# Substitutions in a minibinder directed at a P2 GpU family protein

## The two chains and the site

The target was a bacterial P2 GpU family protein: MIGYLGDVVFETSADKVRTPENFQRQGDARFGTHEVAGQKPVLEFMGPGLDSVTMTISLRASLGVNPRGEIGRLRDMRDDGIYAPLILAGRPLGTFVIESINETWSQIDNHGHLLRATVDLTLREYVEE

The starting design was a 64-residue minibinder: QNYTNEERFDRYEKAFAKVGIDVSRVIRAARKNGDYDGLTLEVLAIIFGVPEKTYKKIKKLFEQ

Backbone model:
């Protein structure tokens, strides 16, 4: 399956039967707690929190991009705090910043050219305003 | 109008180019990987951060 993080094109590493480990989205609501002497505390709903996404992507030369170059673009986005839209299978999933990148260079040719990499991303939802 | 996937992608590139946005890198990758159904006019506008007013202009240009 083809996905986009901004203009970075990637493949999700799942086969047709996707595993939850390849994409997980987690988020919490925000609550305050008001202590009551001798009783259970009272909750106050403060609003929704920001979601976090963990996902595994594949970058391959056969995608029509340079995997090393795309990793460089991802690193620059992380380092500069650049937010970007996340799109999977034509569905916009929100806008995110990259919190962390873990790269595995899985295929290198005889001349040191990176042909395939698996990248584990941690993304944090970004809301303008 | 019904366009082939290739005609539609060509029209995407032309419509965005008329407002100064080069989407060819994404279109080329989508073509190479057969991602025709997932890459719509709206998705391209989102990818390239196109403001709503400019998107409406692109949509009008695409429909011509």

The site combined a largely nonpolar strand surface (target I2, Y4, V9, P85, I87 and P92), loop residues including D7, G64, V65 and G90, and helical residues including L63, E70 and R73. The binder's helix 2 ran from target E70 past V9 to I2 and L63. The following loop met target Y4, and helix 3 covered the area around target I87.

All structures and binding effects described here were predicted by computation rather than measured. Each mutant was made from, and compared with, the current lead, meaning the highest-ranked design up to that point.

## Helices 2 and 3 across the target's strands

The first mutant, K32→S + N33→V + I47→Y, ranked far lower than the starting design. In helix 2, K32 had lain against target G64, while N33 had touched target I2 and L63 and hydrogen-bonded to the L63 backbone. In helix 3, I47 had fitted among target Y4, D7 and I87. The mutant could not be placed reliably on the target. Tyrosine may have been too bulky at position 47, but its effect was not isolated.

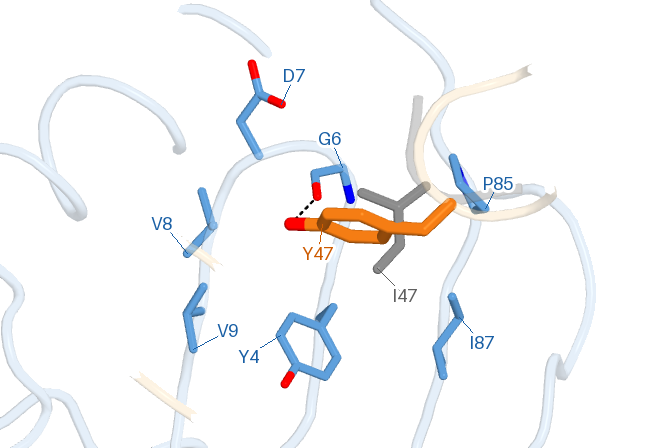
Binder I47→Y, with the old side chain in gray, the new one in orange and target residues, including Y4, D7 and I87, in blue. Dashes in these pictures mark polar contacts in a single prediction; a bond that most other predictions lack is treated as absent in the text.

With R25→Y + A29→M + V43→E, computed binding fell steeply. In helix 2, R25 had formed a salt bridge with target E70 and a hydrogen bond to the target D7 backbone, and A29 had touched target V9. In helix 3, V43 had rested on target I87 and G90. No dependable binding arrangement emerged. Removing the salt bridge and bringing a carboxylate to a nonpolar surface were both plausible costs.

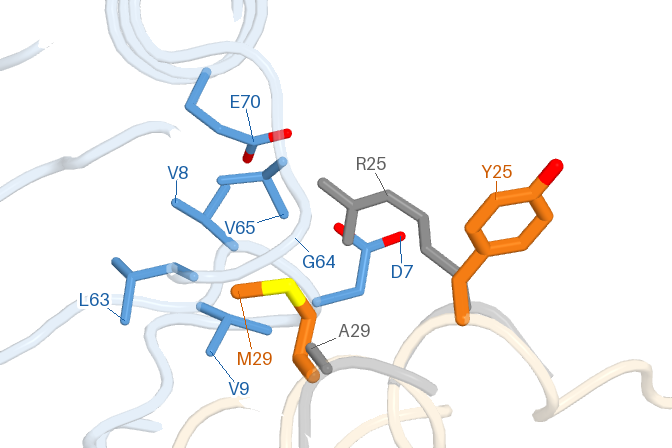
Binder R25→Y + A29→M, shown with target D7, V9, V65 and E70.

V43→M alone was predicted to bind worse. The longer side chain kept target I87 but exchanged G90 for P92, and binder R25 gained packing against target D7. Methionine preserved the nonpolar character of this helix 3 position, and the contacts offered no clear reason for the decline.

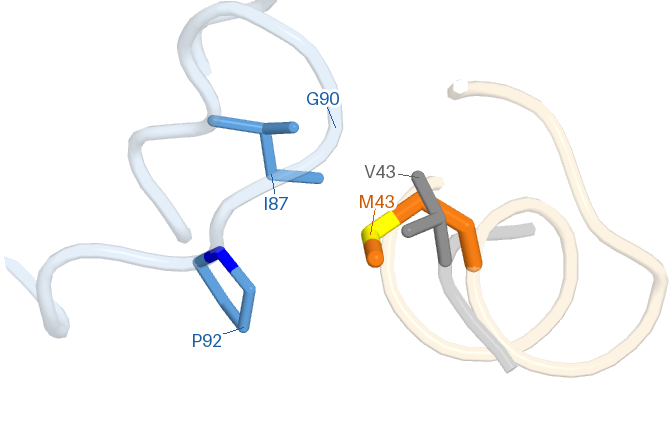
Binder V43→M beside target I87, G90 and P92.

## The end of helix 2, opposite target I2

N33→A raised computed binding and became the current lead. Alanine retained the contact with target I2 but gave up asparagine's packing and backbone hydrogen bond at target L63, which binder K32 now touched. A polar amide must shed water to enter a nonpolar interface, and the hydrogen bond may not have repaid that cost.

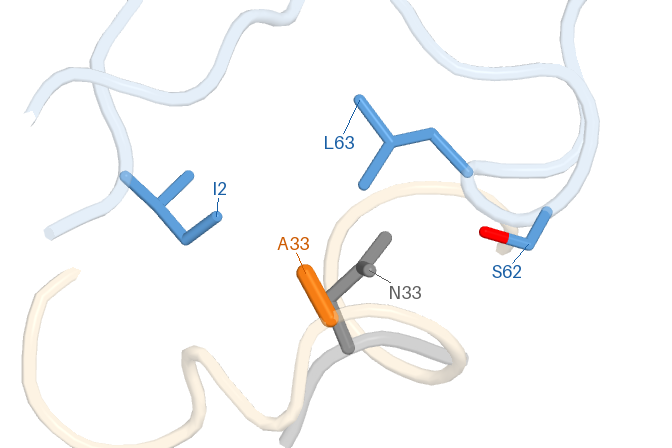
Binder N33→A beside target I2, S62 and L63.

At the same position, A33→V left the ranking essentially unchanged, so alanine stayed. Valine reached target V9 and L63 as well as I2, while binder K32 lost its contact with target L63. The gains and the loss may have offset each other.

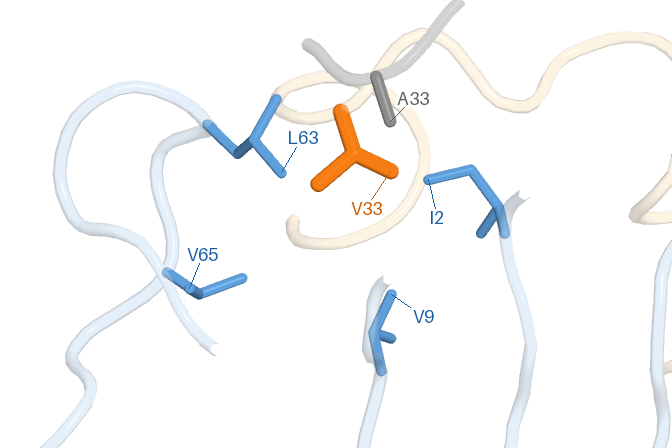
Binder A33→V among target I2, V9, L63 and V65.

## The target's prolines and the binder's loop

I46→W was predicted to bind far worse. This helix 3 isoleucine had lain against target P85 and P92. Tryptophan kept both and added target I87 and G94. Nearby, binder I47 and F48 picked up target G6 and D7 respectively, whereas V43 lost target G90. The rearrangement suggested that the large ring disturbed the seating of helix 3, despite touching more of the target.

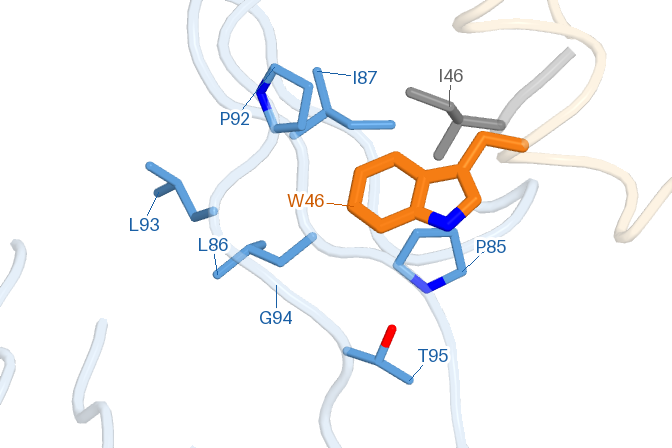
Binder I46→W with target P85, I87, P92 and G94.

The combination K32→S + D35→I + I46→Y ranked far below the current lead. The substitutions altered K32 beside target L63 and G64, I46 on the target prolines, and the loop residue D35, which had touched target I2 and hydrogen-bonded to target Y4. The complex was too uncertain for new contacts to be read. Isoleucine cannot make that side-chain hydrogen bond, and tyrosine again put a ring at position 46, so either could have contributed.

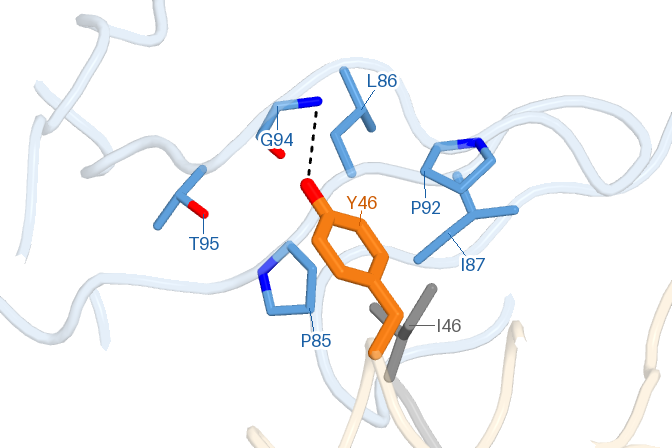
Binder I46→Y with target P85, I87, P92 and G94.

For D35→E, computed binding went down. Glutamate still touched target I2 but lost the hydrogen bond to target Y4, while binder I46 gained a contact with target I87. Because the charge was unchanged, the result pointed to geometry: an extra methylene probably carried the carboxylate out of position for the tyrosine.

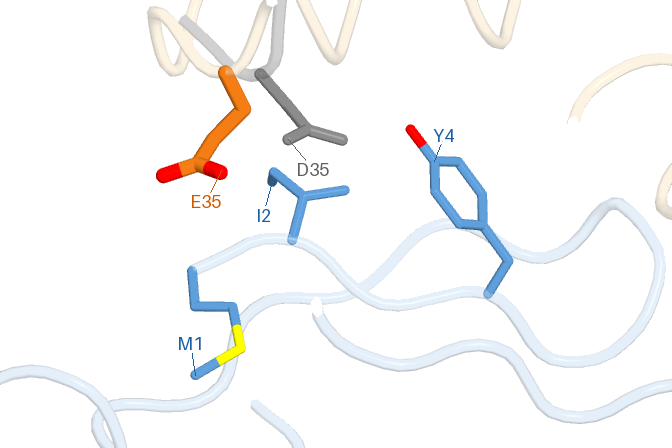
Binder D35→E near target M1, I2 and Y4.

## Helix 2 and its surroundings

F9→L, in the binder's helix 1, ranked lower. Neither side chain made a persistent contact with the target, and the only interface change was that binder I46 reached target I87. The contacts did not explain the result, although a smaller residue might have altered the binder's internal packing.

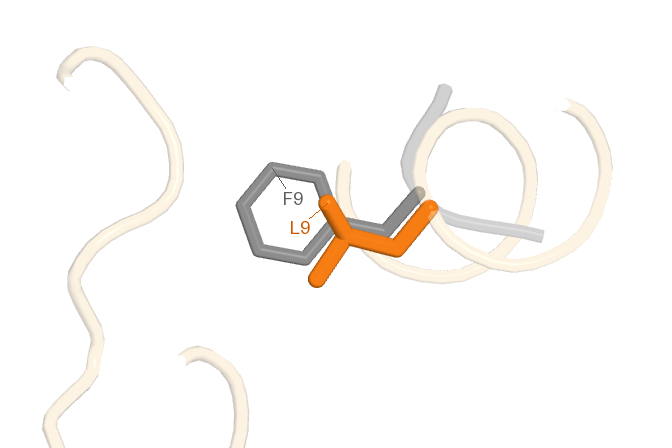
Binder F9→L, with no target residue near enough to be drawn.

K32→V made little difference to computed binding and was not adopted. The helix 2 lysine had touched target L63 and G64, whereas valine touched only L63. A more nonpolar partner for the leucine may have balanced the lost glycine contact.

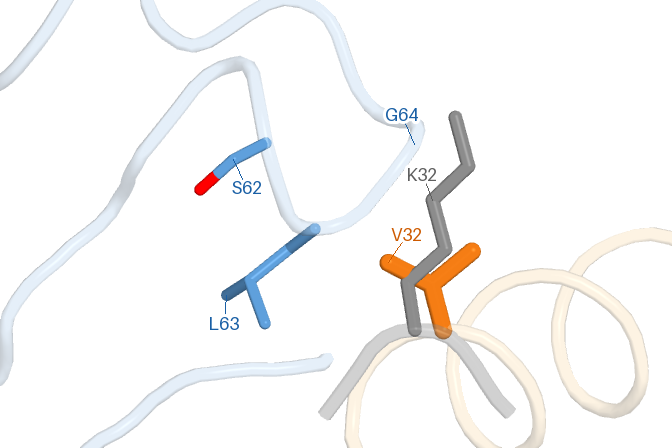
Binder K32→V beside target S62, L63 and G64.

In the adjoining loop, D35→V was predicted to bind far worse. Valine preserved the packing against target I2 but could not hydrogen-bond to target Y4, and binder R25 lost a salt bridge that it made with target D7 in the current lead. Together with the glutamate result, this suggested that position 35 needed a precisely placed hydrogen-bond acceptor.

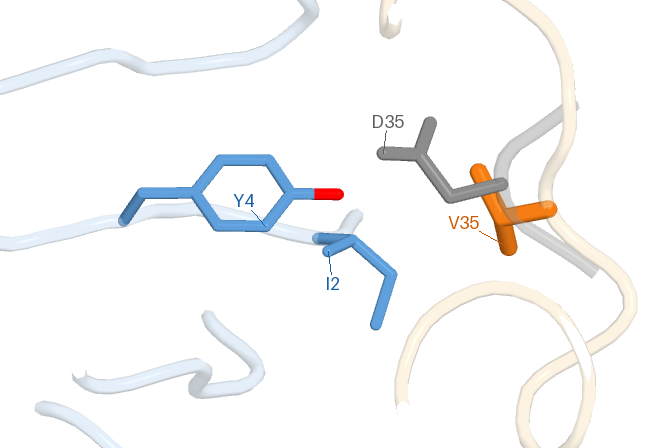
Binder D35→V near target I2 and Y4.

The mutant R25→K + V43→M + L61→I ranked lower. Lysine kept the salt bridge to target E70 and the hydrogen bond to the D7 backbone. It lost the salt bridge to target D7, but also avoided arginine's close approach to the like-charged target R73. M43 again traded target G90 for P92, and position 61, in helix 4, made no lasting target contact. Since V43→M had ranked lower alone, the decline could not be assigned to lysine.

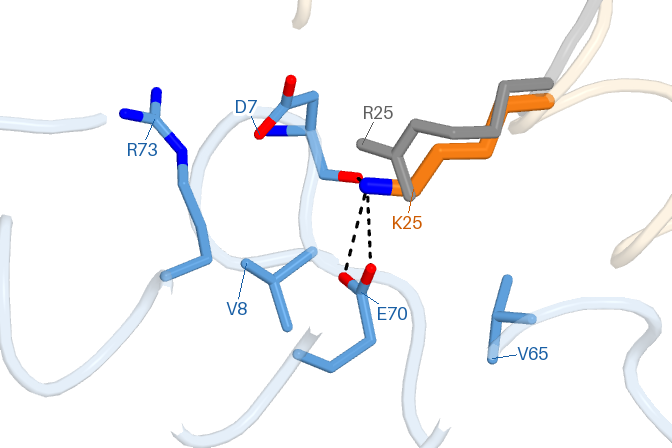
Binder R25→K with target D7, E70 and R73.

With A29→I + V43→M + E63→L, computed binding went up, and all three substitutions passed into the current lead. In helix 2, I29 kept target V9 and extended to V65. M43 now reached target P92 without giving up I87 or G90. Elsewhere, binder I46 gained target I87 and K32 lost target G64. The binder's own position 63, in helix 4, had no stable target contact before or after.

Fuller packing against the target valines was a plausible explanation, particularly as the earlier mutants carrying M43 had ranked lower. However, neither A29→I nor E63→L was tested alone, so the gain belonged to the combination.

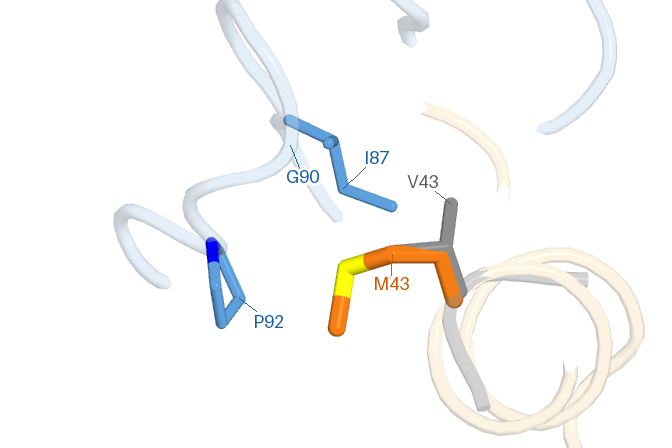
Binder V43→M shown against target I87, G90 and P92.

K32→V, repeated in this background, was predicted to bind better and was carried forward. Lysine and valine each touched only target L63. Lysine had already lost target G64, so valine may now have offered a nonpolar partner for the leucine without sacrificing a contact. The value of the substitution thus depended on the rest of the binder.

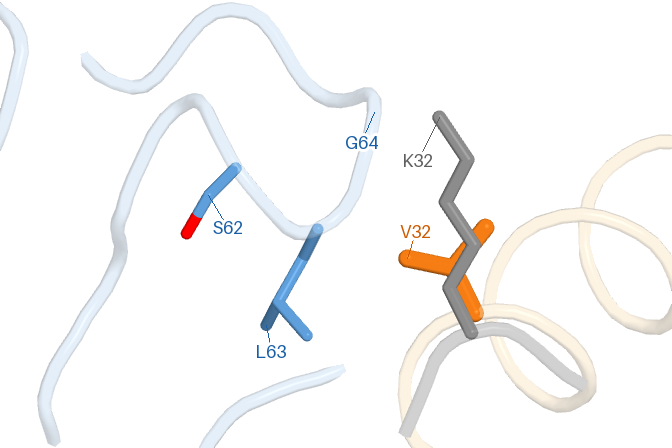
Binder K32→V shown against target S62, L63 and G64.

## The strand surface from target I87 to I2

I29→A + M43→V + I46→D sent computed binding sharply down. The reversions removed the contacts of position 29 with target V65 and of position 43 with target P92. Aspartate only grazed target P85, I87 and P92, which I46 had covered. A short, charged side chain probably suited this nonpolar patch poorly, though the reversions may have shared in the loss.

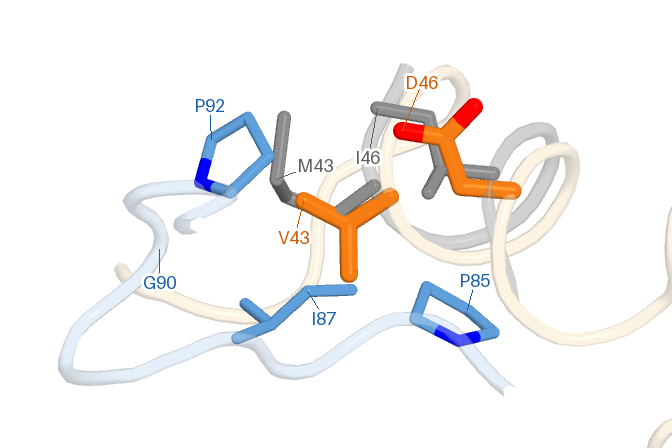
Binder M43→V + I46→D with target P85, I87, G90 and P92.

R25→Q + L39→S + I47→L ranked far lower. Glutamine removed the charge that had paired with target E70, serine replaced the loop leucine lying against target Y4, and leucine changed the branching of the residue among target Y4, D7 and I87. No trustworthy model of the complex resulted, and the individual effects could not be separated.

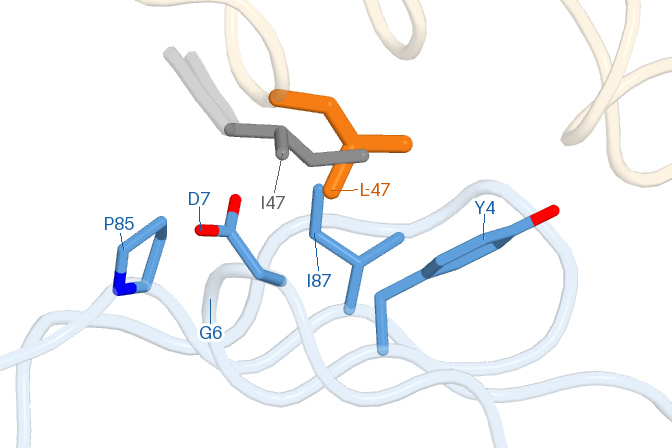
Binder I47→L among target Y4, D7, P85 and I87.

The single substitution I47→E was predicted to bind far worse. Isoleucine had joined helix 3 to target Y4, D7 and I87, whereas the mutant had no well-defined position on the target. Glutamate would have placed a negative charge among nonpolar groups and beside the acidic target D7, making desolvation and repulsion likely penalties.

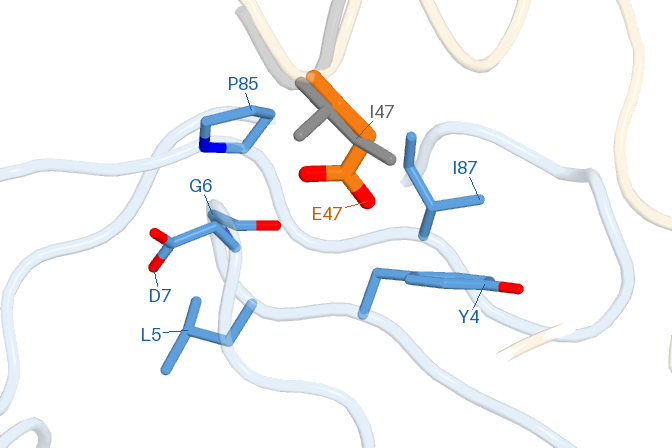
Binder I47→E among target Y4, D7, P85 and I87.

A33→F ranked about level with the current lead, which was retained. From helix 2, phenylalanine reached beyond target I2 to V9, E11 and R60. Binder R28 gained packing against target G64, and V32 shifted from target L63 to V65. As with valine at position 33, a larger nonpolar side chain was accommodated without a clear predicted benefit.

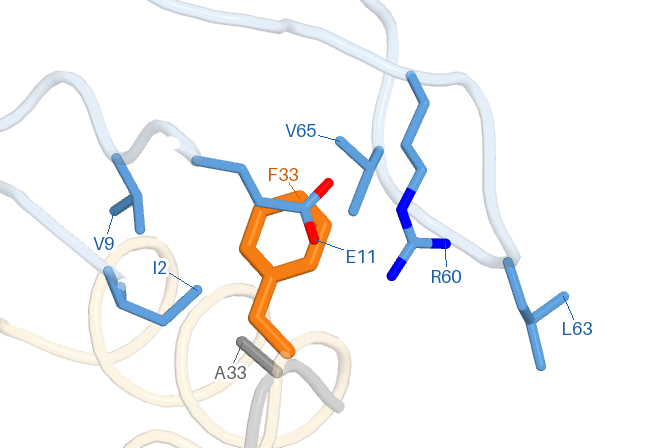
Binder A33→F with target I2, V9, E11 and R60.

## The interface as a whole

The best design overall carried A29→I + K32→V + N33→A + V43→M + E63→L: QNYTNEERFDRYEKAFAKVGIDVSRVIRIARVAGDYDGLTLEMLAIIFGVPEKTYKKIKKLFLQ

It ranked far higher than the starting design, and its interface was predicted with confidence.

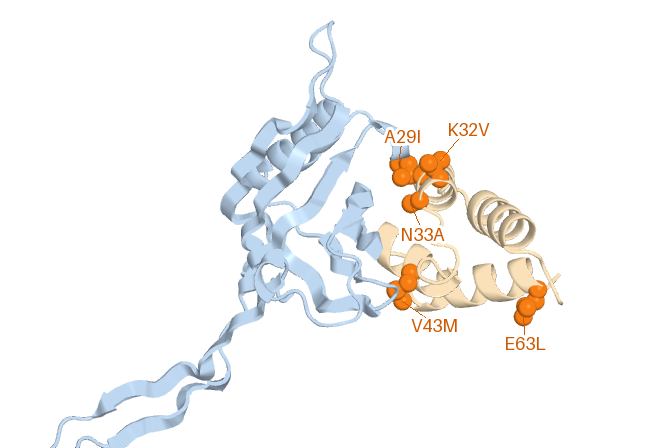
The whole final complex, with the target in pale blue, the binder in pale orange and the side chains that differ from the start as orange spheres.

The predictions favored a binder that covered the target's strands with aliphatic side chains. In helix 3, this meant I47 against target Y4, D7 and I87, and I46 against target P85, I87 and P92. Methionine at position 43 was favored only in company with A29→I + E63→L. In helix 2, I29 spanned target V9 and V65, and in that background V32 was preferred to lysine against target L63. Alanine was preferred to asparagine at position 33, opposite target I2, where valine and phenylalanine served about as well as alanine.

Among the polar contacts, the best supported was the hydrogen bond from binder D35 to target Y4, a residue also covered by binder L39. The best design retained R25 between target E70 and the D7 backbone, and its R28 hydrogen-bonded to the target G64 backbone, although R25, R28 and L39 were never tested individually.

The predictions argued against lengthening D35 or making it nonpolar, placing tryptophan at position 46 or glutamate at 47, and changing the binder's F9 to leucine. Mutants with several substitutions gave less direct warnings against acidic residues at 43 and 46 and tyrosine at 46 and 47. Overall, computed binding favored well-fitted nonpolar side chains of moderate size around an accurately placed hydrogen bond to target Y4.